Client: What is the target?

Consultant: It is a receptor ligand binding region domain-containing protein from the insect group Neoptera, possibly just one domain of it. The site combines a helix, acidic at one end and more hydrophobic further along, with nonpolar strands and neighbouring loops.

Client: Here is the target sequence: MGSTVGRLFSRQCEGTLVLKEYEYLPKRKSNRIVSILGLFELSVGDAPRADGVSELAAARLAVEHVNKRGLLPGYRLHLITNDTKCDPGVGVDRFFHALYTERDSRMVMLLGTACSEVTESIAKIVPYWNIVQVS

And here is the starting design, an 87-residue minibinder: MITIIVIGPNTFRAELTLEEVSEDGRTLIYRKVVRRNGRVISDRRARFDDVSASIIEAGYIVQMYAHLGRLVHRAGEEPPFTLEVRR

Predicted starting complex, target first:
């Protein structure tokens, strides 16, 4: 059994999903990619933050489920991830880094973060970039 | 309504409801309520202007998975878990 919560959560949850009852809805293929920037608190100094690692693993499972089950008809969801270190300055830096390095992505939404200081700093910025924040 | 439930030693339940739609249909108000063993531990609303409901809801599914994953970890829980997702 692995030590990372996200791996264990993902593996065990797949074995007991009730999503099969909802799979009778038509599954649709999509060539349109919608990108979501996920900001997570993944480290402190050089060490991983277990809370954030667990969140990221769960978020990746969610994207897999949305795409495999066709829960977003006409689109395929793509998750872009960055570490905020629960530091507002780092969070803002990583937000702009993602904006410029992922220019070919249709980035419409930001998920983040579990750290209120980062969330508040990002909230002041995202309206200027037509990005919707879900926190 | 979207409901995500993670069942282990604790039961964590996240519910997302489209609470209000403006008269012109351009503003959507969503409410996310998270419960631990029936007790509300988070209750938040968010306003979205000129954004499609399906985009908002897809993003919330990802956010709700992440939030529940963090809660399970902070509770010190280890697998196996039962995961339910309902639309």
């Amino acid at each position: 059994m692995g030590s990372t919560v996200g791996r264990l959560f993902s593996r065990q949850c797949e074995g007991t999903l009730v999503l099969k009852e909802y799979e009778y809805l038509p599954k649709r293929k999509s060539n349109r990619i919608v990108s979501i920037l996920g900001l997570f608190e993944l480290s402190v100094g050089d060490a991983p933050r277990a809370d954030g690692v667990s969140e990221l693993a769960a978020a990746r499972l969610a994207v897999e489920h949305v795409n495999k089950r066709g829960l977003l008809p006409g689109y395929r969801l793509h998750l872009i991830t960055n570490d905020t270190k629960c530091d507002p300055g780092v969070g803002v830096d990583r937000f702009f880094h993602a904006l410029y390095t992922e220019r070919d992505s249709r980035m419409v939404m930001l998920l983040g973060t579990a750290c209120s200081e980062v969330t508040e700093s990002i909230a002041k910025i995202v309206p200027y970039w037509n990005i919707v924040q879900v926190s | 309504m979207i409901t995500i439930i993670v069942i282990g030693p604790n039961t964590f339940r996240a519910e997302l409801t489209l609470e209000e739609v403006s008269e012109d249909g351009r503003t959507l108000i969503y409410r996310k309520v998270v419960r631990r063993n029936g007790r509300v531990i988070s209750d938040r609303r968010a306003r979205f202007d000129d954004v499609s409901a399906s985009i908002i809801e897809a993003g919330y599914i990802v956010q709700m998975y992440a939030h529940l994953g963090r809660l399970v970890h902070r509770a010190g829980e280890e697998p196996p878990f039962t995961l339910e997702v309902r639309r």

How do they meet?

Consultant: Mainly through the binder's helix. Its Val62 sits among the target's Ala59, Ala62, Val63 and Leu111, its Tyr65 hydrogen-bonds to target His65, and its Arg70 forms a salt bridge with target Glu55. Every structure, gain, loss and tie we discuss is a computed estimate, not a measurement. Each candidate is compared with the parent sequence, meaning the best design so far.

Client: Would Ala58→Met in the binder tighten or loosen the grip on the target?

Consultant: Neither, by the prediction. This helix alanine touches target Leu72, and the longer methionine also reaches Tyr75 and Leu77 as the binder shifts. The extra contact brings no clear benefit, so alanine stays.

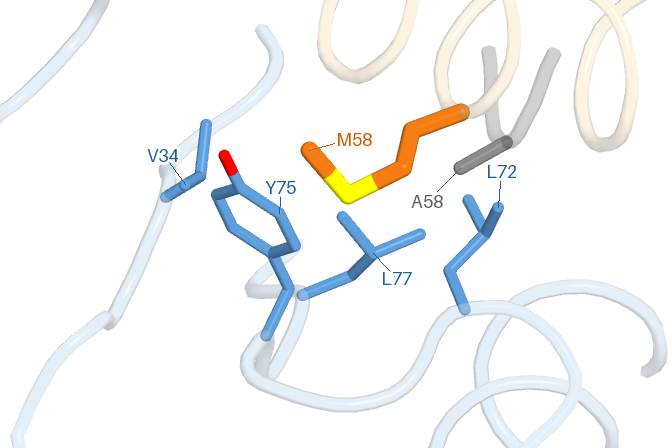
Ala58→Met near target Val34, Leu72, Tyr75 and Leu77, with the old side chain gray, the new one orange and target residues blue. These views use one predicted model apiece and draw its polar contacts as dashes; the discussion ignores those that don't recur across predictions.

Client: Is the interaction likely to be reinforced by Ile56→Val?

Consultant: No, it is expected to stay as it is. This helix isoleucine only grazes target Met109, so there seems little to lose. Valine makes no lasting contact, while the binder's Ile55 picks up Met109. The mutation is not kept.

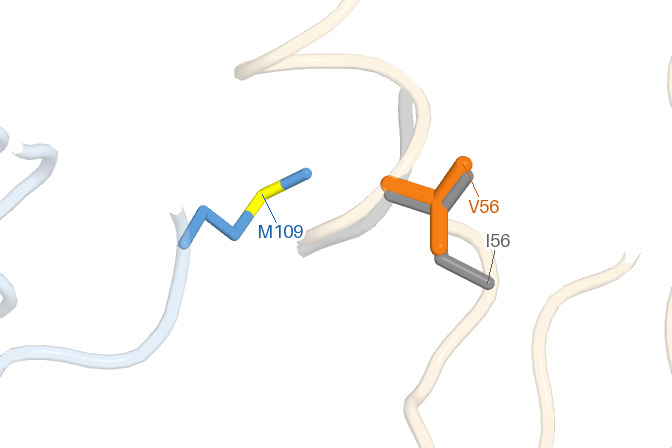
Ile56→Val beside target Met109.

Client: Say what Arg70→Phe does to the interaction.

Consultant: It loosens the predicted interaction sharply. From the helix, arginine lies against target Asp51, Glu55 and Ala114. Phenylalanine still touches both acids but cannot form the salt bridge to Glu55, and the binder moves. An uncharged ring probably suits this acidic patch poorly.

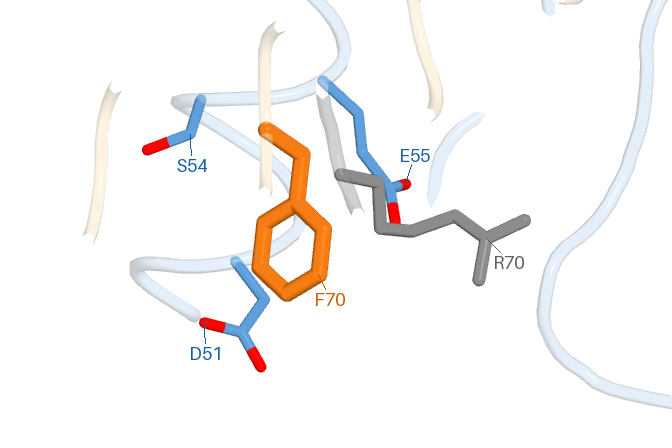
Arg70→Phe near target Asp51, Ser54 and Glu55, with the old binder overlaid on the new pose.

Client: Good or bad for binding: Ser54→His in the binder's helix?

Consultant: Good, the prediction says, and this candidate becomes the parent sequence. Both side chains merely brush target Leu72, so local contacts don't explain the gain. The binder resettles: its Phe48 trades target Val134 for Met109, and the backbone of its Asp49 and Asp50 hydrogen-bonds to target Arg106. Those additions may outweigh the packing lost elsewhere.

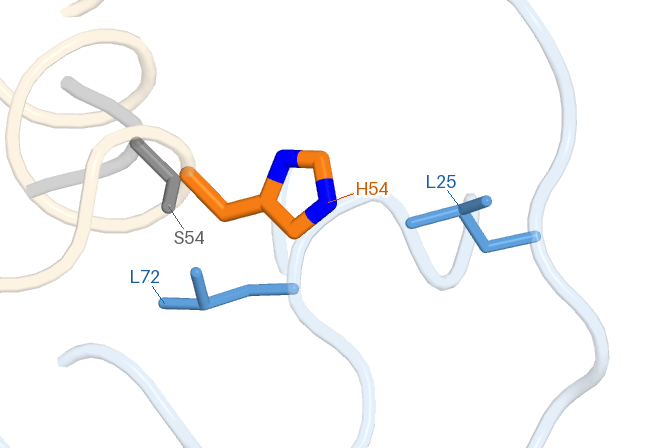
Binder Ser54→His near target Leu25 and Leu72.

Client: Does the Leu83→Lys variant bind more tightly than this new parent sequence?

Consultant: No; modelled binding is far weaker. Leu83, in the binder's fifth strand, shares a backbone hydrogen bond with target Val18. Lysine holds no stable contact, and binder Tyr65 loses its hydrogen bond to target His65. Lysine has the same backbone groups, so its charged side chain presumably disturbs how the strand sits.

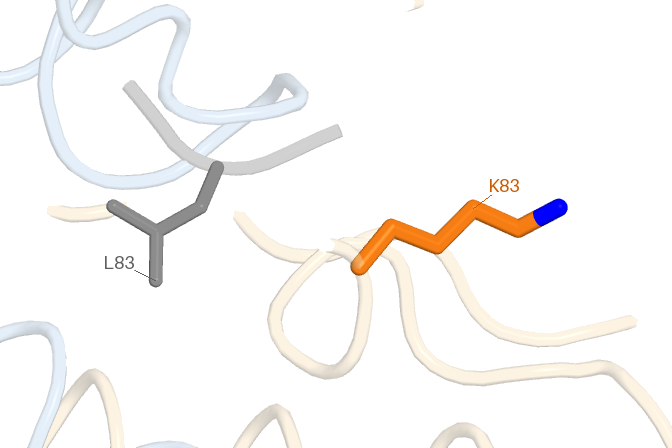
Leu83→Lys, with the old binder overlaid on the new pose and no target residue close enough to draw.

Client: Is binding preserved in the Ala46→Leu variant?

Consultant: No, it is predicted to fall steeply. The alanine, in the fourth strand, skims target Val132, whereas leucine finds no steady partner. The binder shifts, losing the bonds from its Asp49 to target Arg106 and its Leu83 to target Val18. The added bulk may be hard to accommodate.

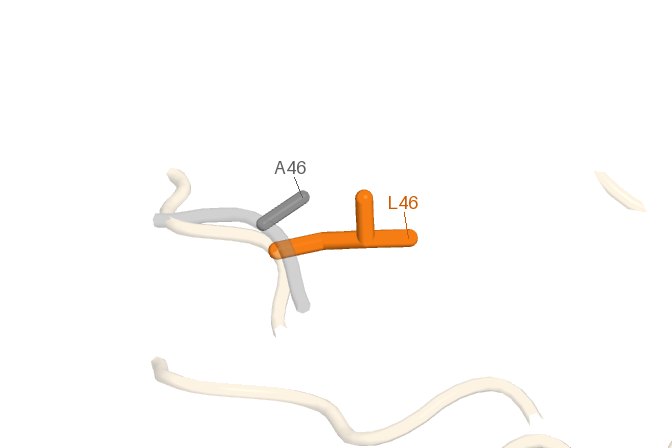
Ala46→Leu, with the old binder superposed on the new pose and no target residue in range.

Client: Would Glu84→Arg tighten or loosen the grip?

Consultant: Loosen it, in the model. This fifth-strand glutamate pairs its backbone with target Val18 and rests against target Lys20, and arginine does neither. Swapping a negative charge for a positive one beside a lysine plausibly discourages the pairing.

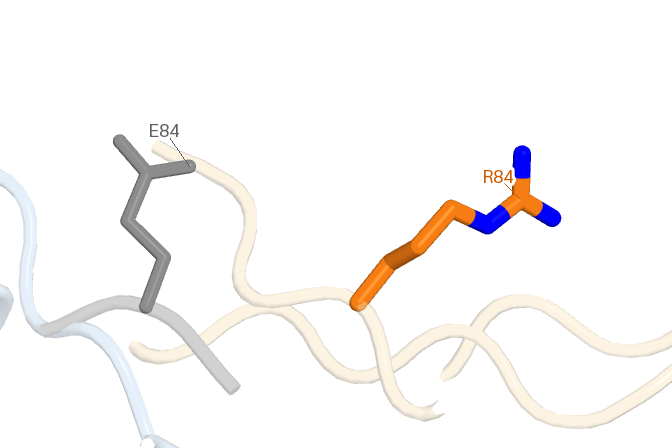
Glu84→Arg, with the old binder placed on the new pose and no target residue nearby.

Client: Is the interaction likely to be reinforced by Val62→Ile?

Consultant: No, it is expected to be badly undermined. From the middle of the helix, isoleucine meets the same target residues as valine: Ala59, Ala62, Val63 and Leu111. Yet the binder moves, its bonds to target Arg106 disappear, and its Arg74 approaches the like-charged target Arg49. The pocket may be too snug for one more carbon.

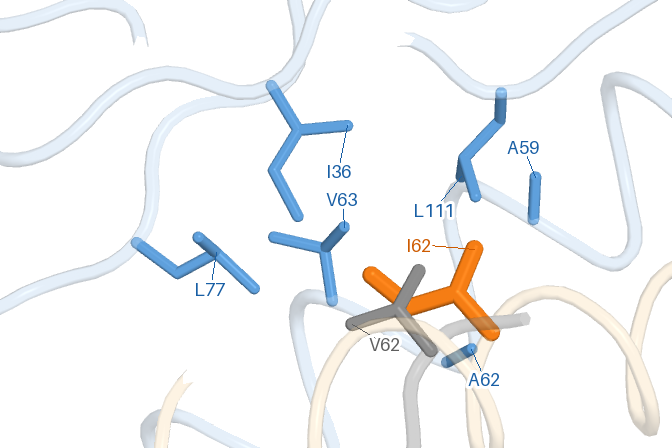
Val62→Ile among target Ile36, Ala59, Ala62, Val63, Leu77 and Leu111.

Client: Say what Met1→Phe does to the interaction.

Consultant: It greatly loosens the computed interaction. Neither residue at the start of the chain stays in touch with the target, so direct contacts offer no explanation. The binder does shift, separating its Val51 from target Val108 and its Tyr60 from target Met109.

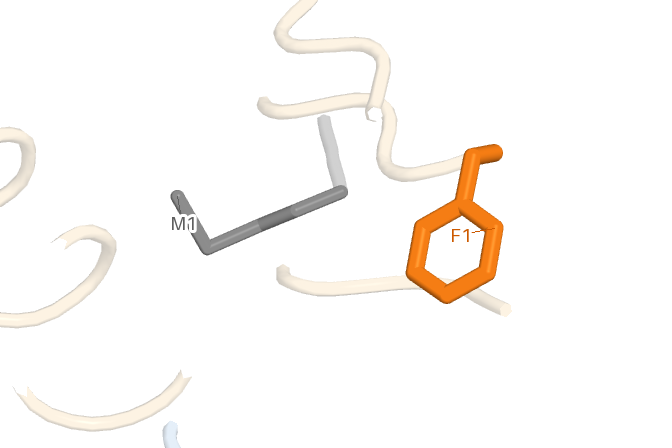
Met1→Phe, with the old binder overlaid on the new pose and no target residue in range.

Client: Good or bad for binding: Gly76→Phe?

Consultant: Bad, as modelled. This loop position has no persistent target contact either way, but binder Tyr65 loses target Leu61 and its hydrogen bond to His65. Glycine allows backbone turns that other residues resist, so the loop's shape may be what suffers.

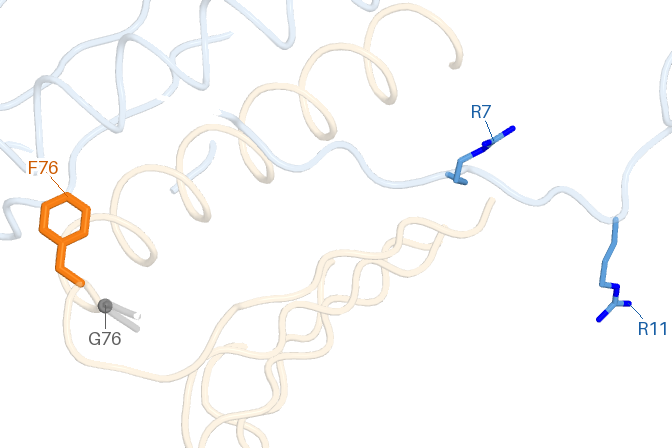
Gly76→Phe near target Arg7 and Arg11.

Client: Does the His73→Gln variant bind more tightly than the parent sequence?

Consultant: Yes, it is predicted to bind more tightly. This helix histidine lies against target Ala50 and Asp51. Glutamine keeps Ala50 and hydrogen-bonds to the target's Ser54, whose hydroxyl plausibly suits a flexible amide. A shift in pose may also contribute: binder His54 meets target Tyr75 and binder Phe48 regains Val134, though the bonds to target Arg106 go. The parent sequence now carries His54 and Gln73.

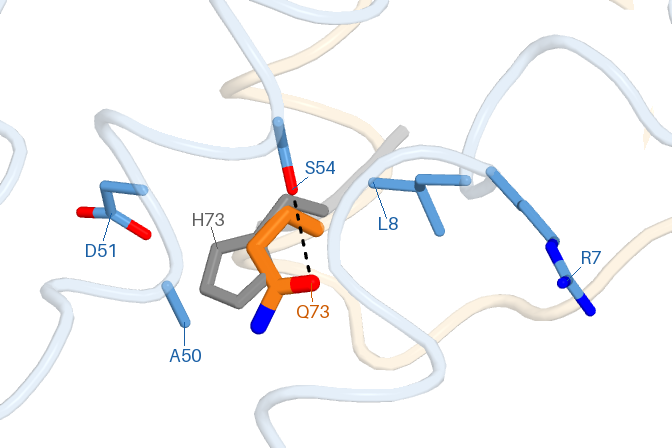
His73→Gln with target Arg7, Leu8, Ala50, Asp51 and Ser54.

Client: Is binding preserved in the Leu83→Asn variant?

Consultant: No, predicted binding is reduced. In the current parent sequence, Leu83 nestles against target Cys13 and pairs its backbone with target Thr16. Asparagine loses both. It is close to leucine in size but polar, which suggests that hydrophobic character matters here.

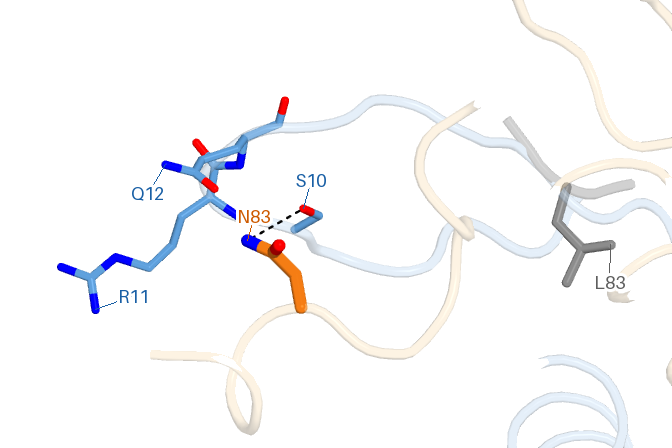
Leu83→Asn near target Ser10, Arg11 and Gln12, with the old binder superposed on the new pose.

Client: Would Leu83→Ser tighten or loosen the grip?

Consultant: Loosen it, going by the prediction. Serine likewise gives up target Cys13 and Thr16, and binder His54 leaves target Tyr75 as the pose changes. A small hydroxyl side chain probably cannot replace leucine's nonpolar bulk.

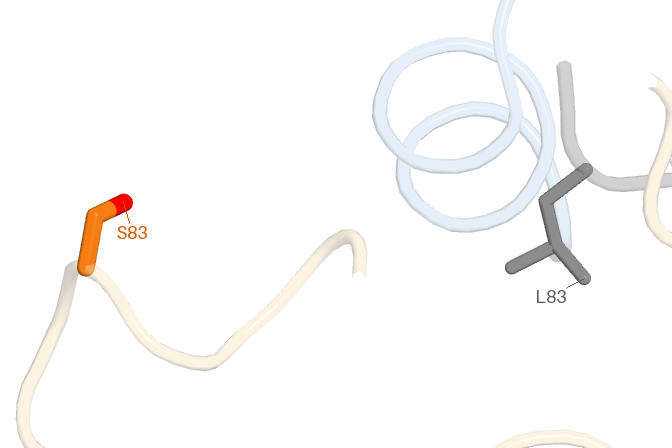
Leu83→Ser, with the old binder placed on the new pose and no target residue nearby.

Client: Is the interaction likely to be reinforced by Leu83→Tyr?

Consultant: No, the model has it undermined. Tyrosine settles against target Leu61 instead of Cys13 and Thr16, and binder Phe81 loses its backbone bond to target Glu14. Bulk alone appears insufficient, since the ring finds a new partner while the backbone pairing comes apart.

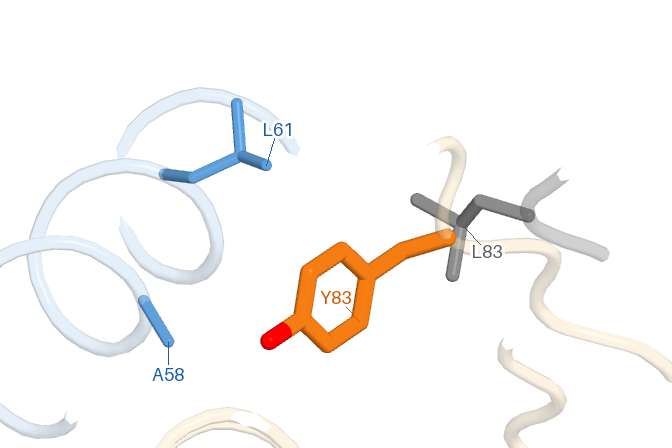
Leu83→Tyr near target Ala58 and Leu61, with the old binder overlaid on the new pose.

Client: Say what Pro79→Ile does to the interaction.

Consultant: Nothing notable; the predicted interaction holds. This loop proline leans on target Arg11, which isoleucine hardly reaches. The binder regains its backbone bonds to target Arg106 while its His54 leaves Tyr75 and its Val51 leaves Val132. These exchanges may roughly cancel, and proline stays.

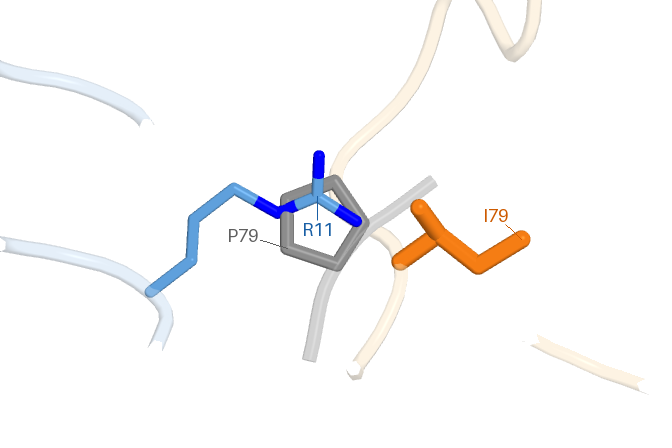
Pro79→Ile beside target Arg11.

Client: Good or bad for binding: Thr82→Ala?

Consultant: Bad, by the computed estimate. Threonine, in the fifth strand, rests on target Gly15. Alanine loses that contact, and binder Ile55 slips off target Val34. Threonine's branched side chain favors an extended backbone, so it may support the strand as well as touching the target.

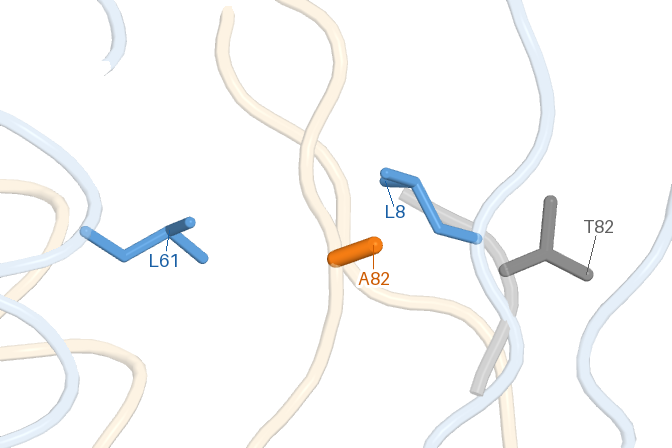
Thr82→Ala near target Leu8 and Leu61, with the old binder superposed on the new pose.

Client: Does the Ile55→Asn variant bind more tightly than the parent sequence?

Consultant: No; binding is expected to be much weaker. This helix isoleucine sits against target Val34. The asparagine variant cannot be placed reliably on the target, so its contacts are unknown. A polar amide in nonpolar surroundings is a reasonable guess at the cause.

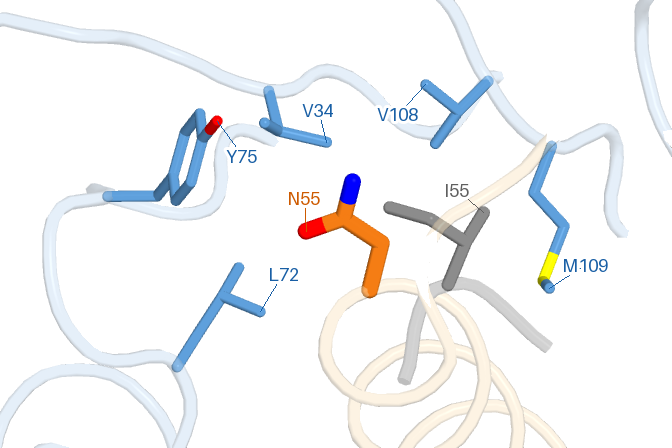
Ile55→Asn with target Val34, Leu72, Tyr75, Val108 and Met109.

Client: Is binding preserved in the Leu83→Ile variant?

Consultant: Yes, essentially preserved in the prediction, though leucine is retained. Isoleucine exchanges target Cys13 and Thr16 for a light touch on Leu61 and His65, and binder Phe81 loses its bond to target Glu14, so the contacts don't explain the tie. Given how lysine, asparagine, serine and tyrosine fare, this position seems to prefer a branched aliphatic side chain.

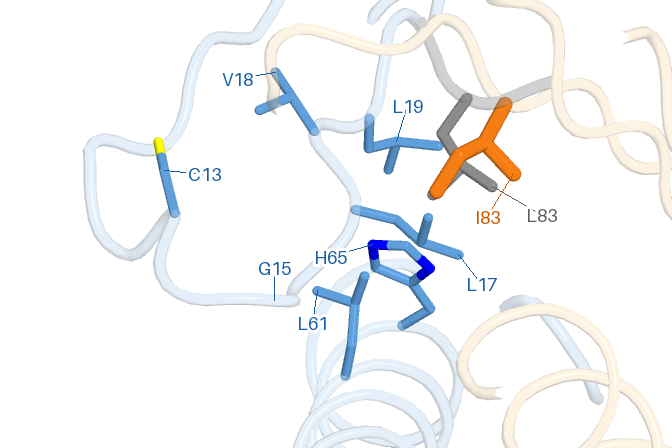
Leu83→Ile with target residues including Cys13, Leu17, Leu61 and His65.

Client: Would His54→Leu tighten or loosen the grip?

Consultant: Loosen it, as predicted. This helix histidine now touches target Tyr75 and hydrogen-bonds to it. Leucine's side chain cannot make that bond and lies against target Leu72 and Pro73 instead, while binder Ile55 loses target Val34. The polar ring may help position this end of the helix.

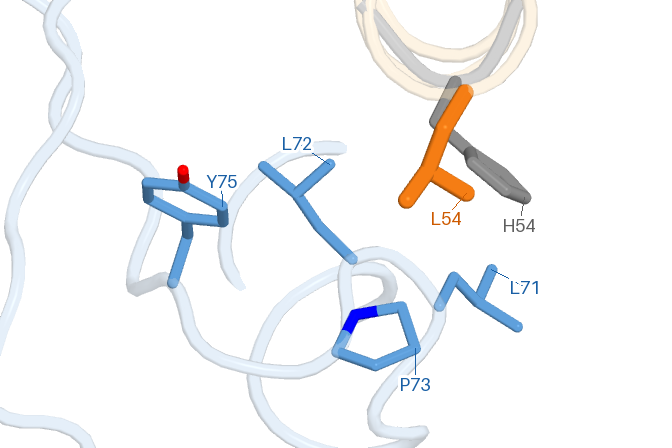
His54→Leu near target Leu71, Leu72, Pro73 and Tyr75.

Client: Which design comes out best overall?

Consultant: The one carrying Ser54→His and His73→Gln. Its predicted binding is far better than the starting design's, and its interface is modelled with confidence.

Its sequence is: MITIIVIGPNTFRAELTLEEVSEDGRTLIYRKVVRRNGRVISDRRARFDDVSAHIIEAGYIVQMYAHLGRLVQRAGEEPPFTLEVRR

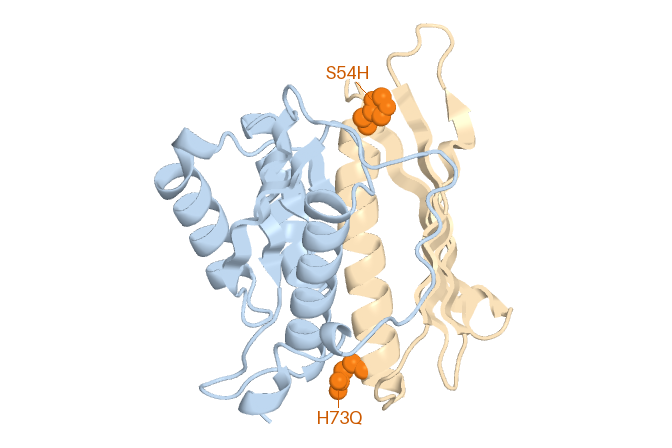
The whole final complex, with the target pale blue, the binder pale orange and the changed side chains, His54 and Gln73, as orange spheres.

Client: What does this target want from a binder?

Consultant: The predictions favor a helix whose chemistry follows the surface beneath it. In the middle, binder Val62 fits against target Ala59, Ala62 and Leu111, while binder Tyr65 lies along the target helix and bonds to His65. The binder's Phe48, Val51, Ile55 and Tyr60 cover target Val34, Val132 and Val134 with hydrophobic surface. Of these, only positions 55 and 62 are probed by mutation; the case for the others rests on modelled contacts.

Toward the helix ends, polar side chains are favored. Binder His54 bonds to target Tyr75, binder Gln73 to target Ser54, and binder Arg70 and Arg74 pair with target Glu55 and Asp51. Alongside, binder residues 81 to 85 form backbone bonds with target Glu14, Thr16 and Val18. Among the residues tried there, the preference is for threonine at 82, leucine or isoleucine at 83, and glutamate at 84.

The predictions argue against extra bulk at binder positions 46 and 62, asparagine at 55, leucine at 54, polar or charged residues or tyrosine at 83, and charge reversal at 84. They also disfavor phenylalanine in place of Arg70, and even at positions 1 and 76, which have no steady contact with the target.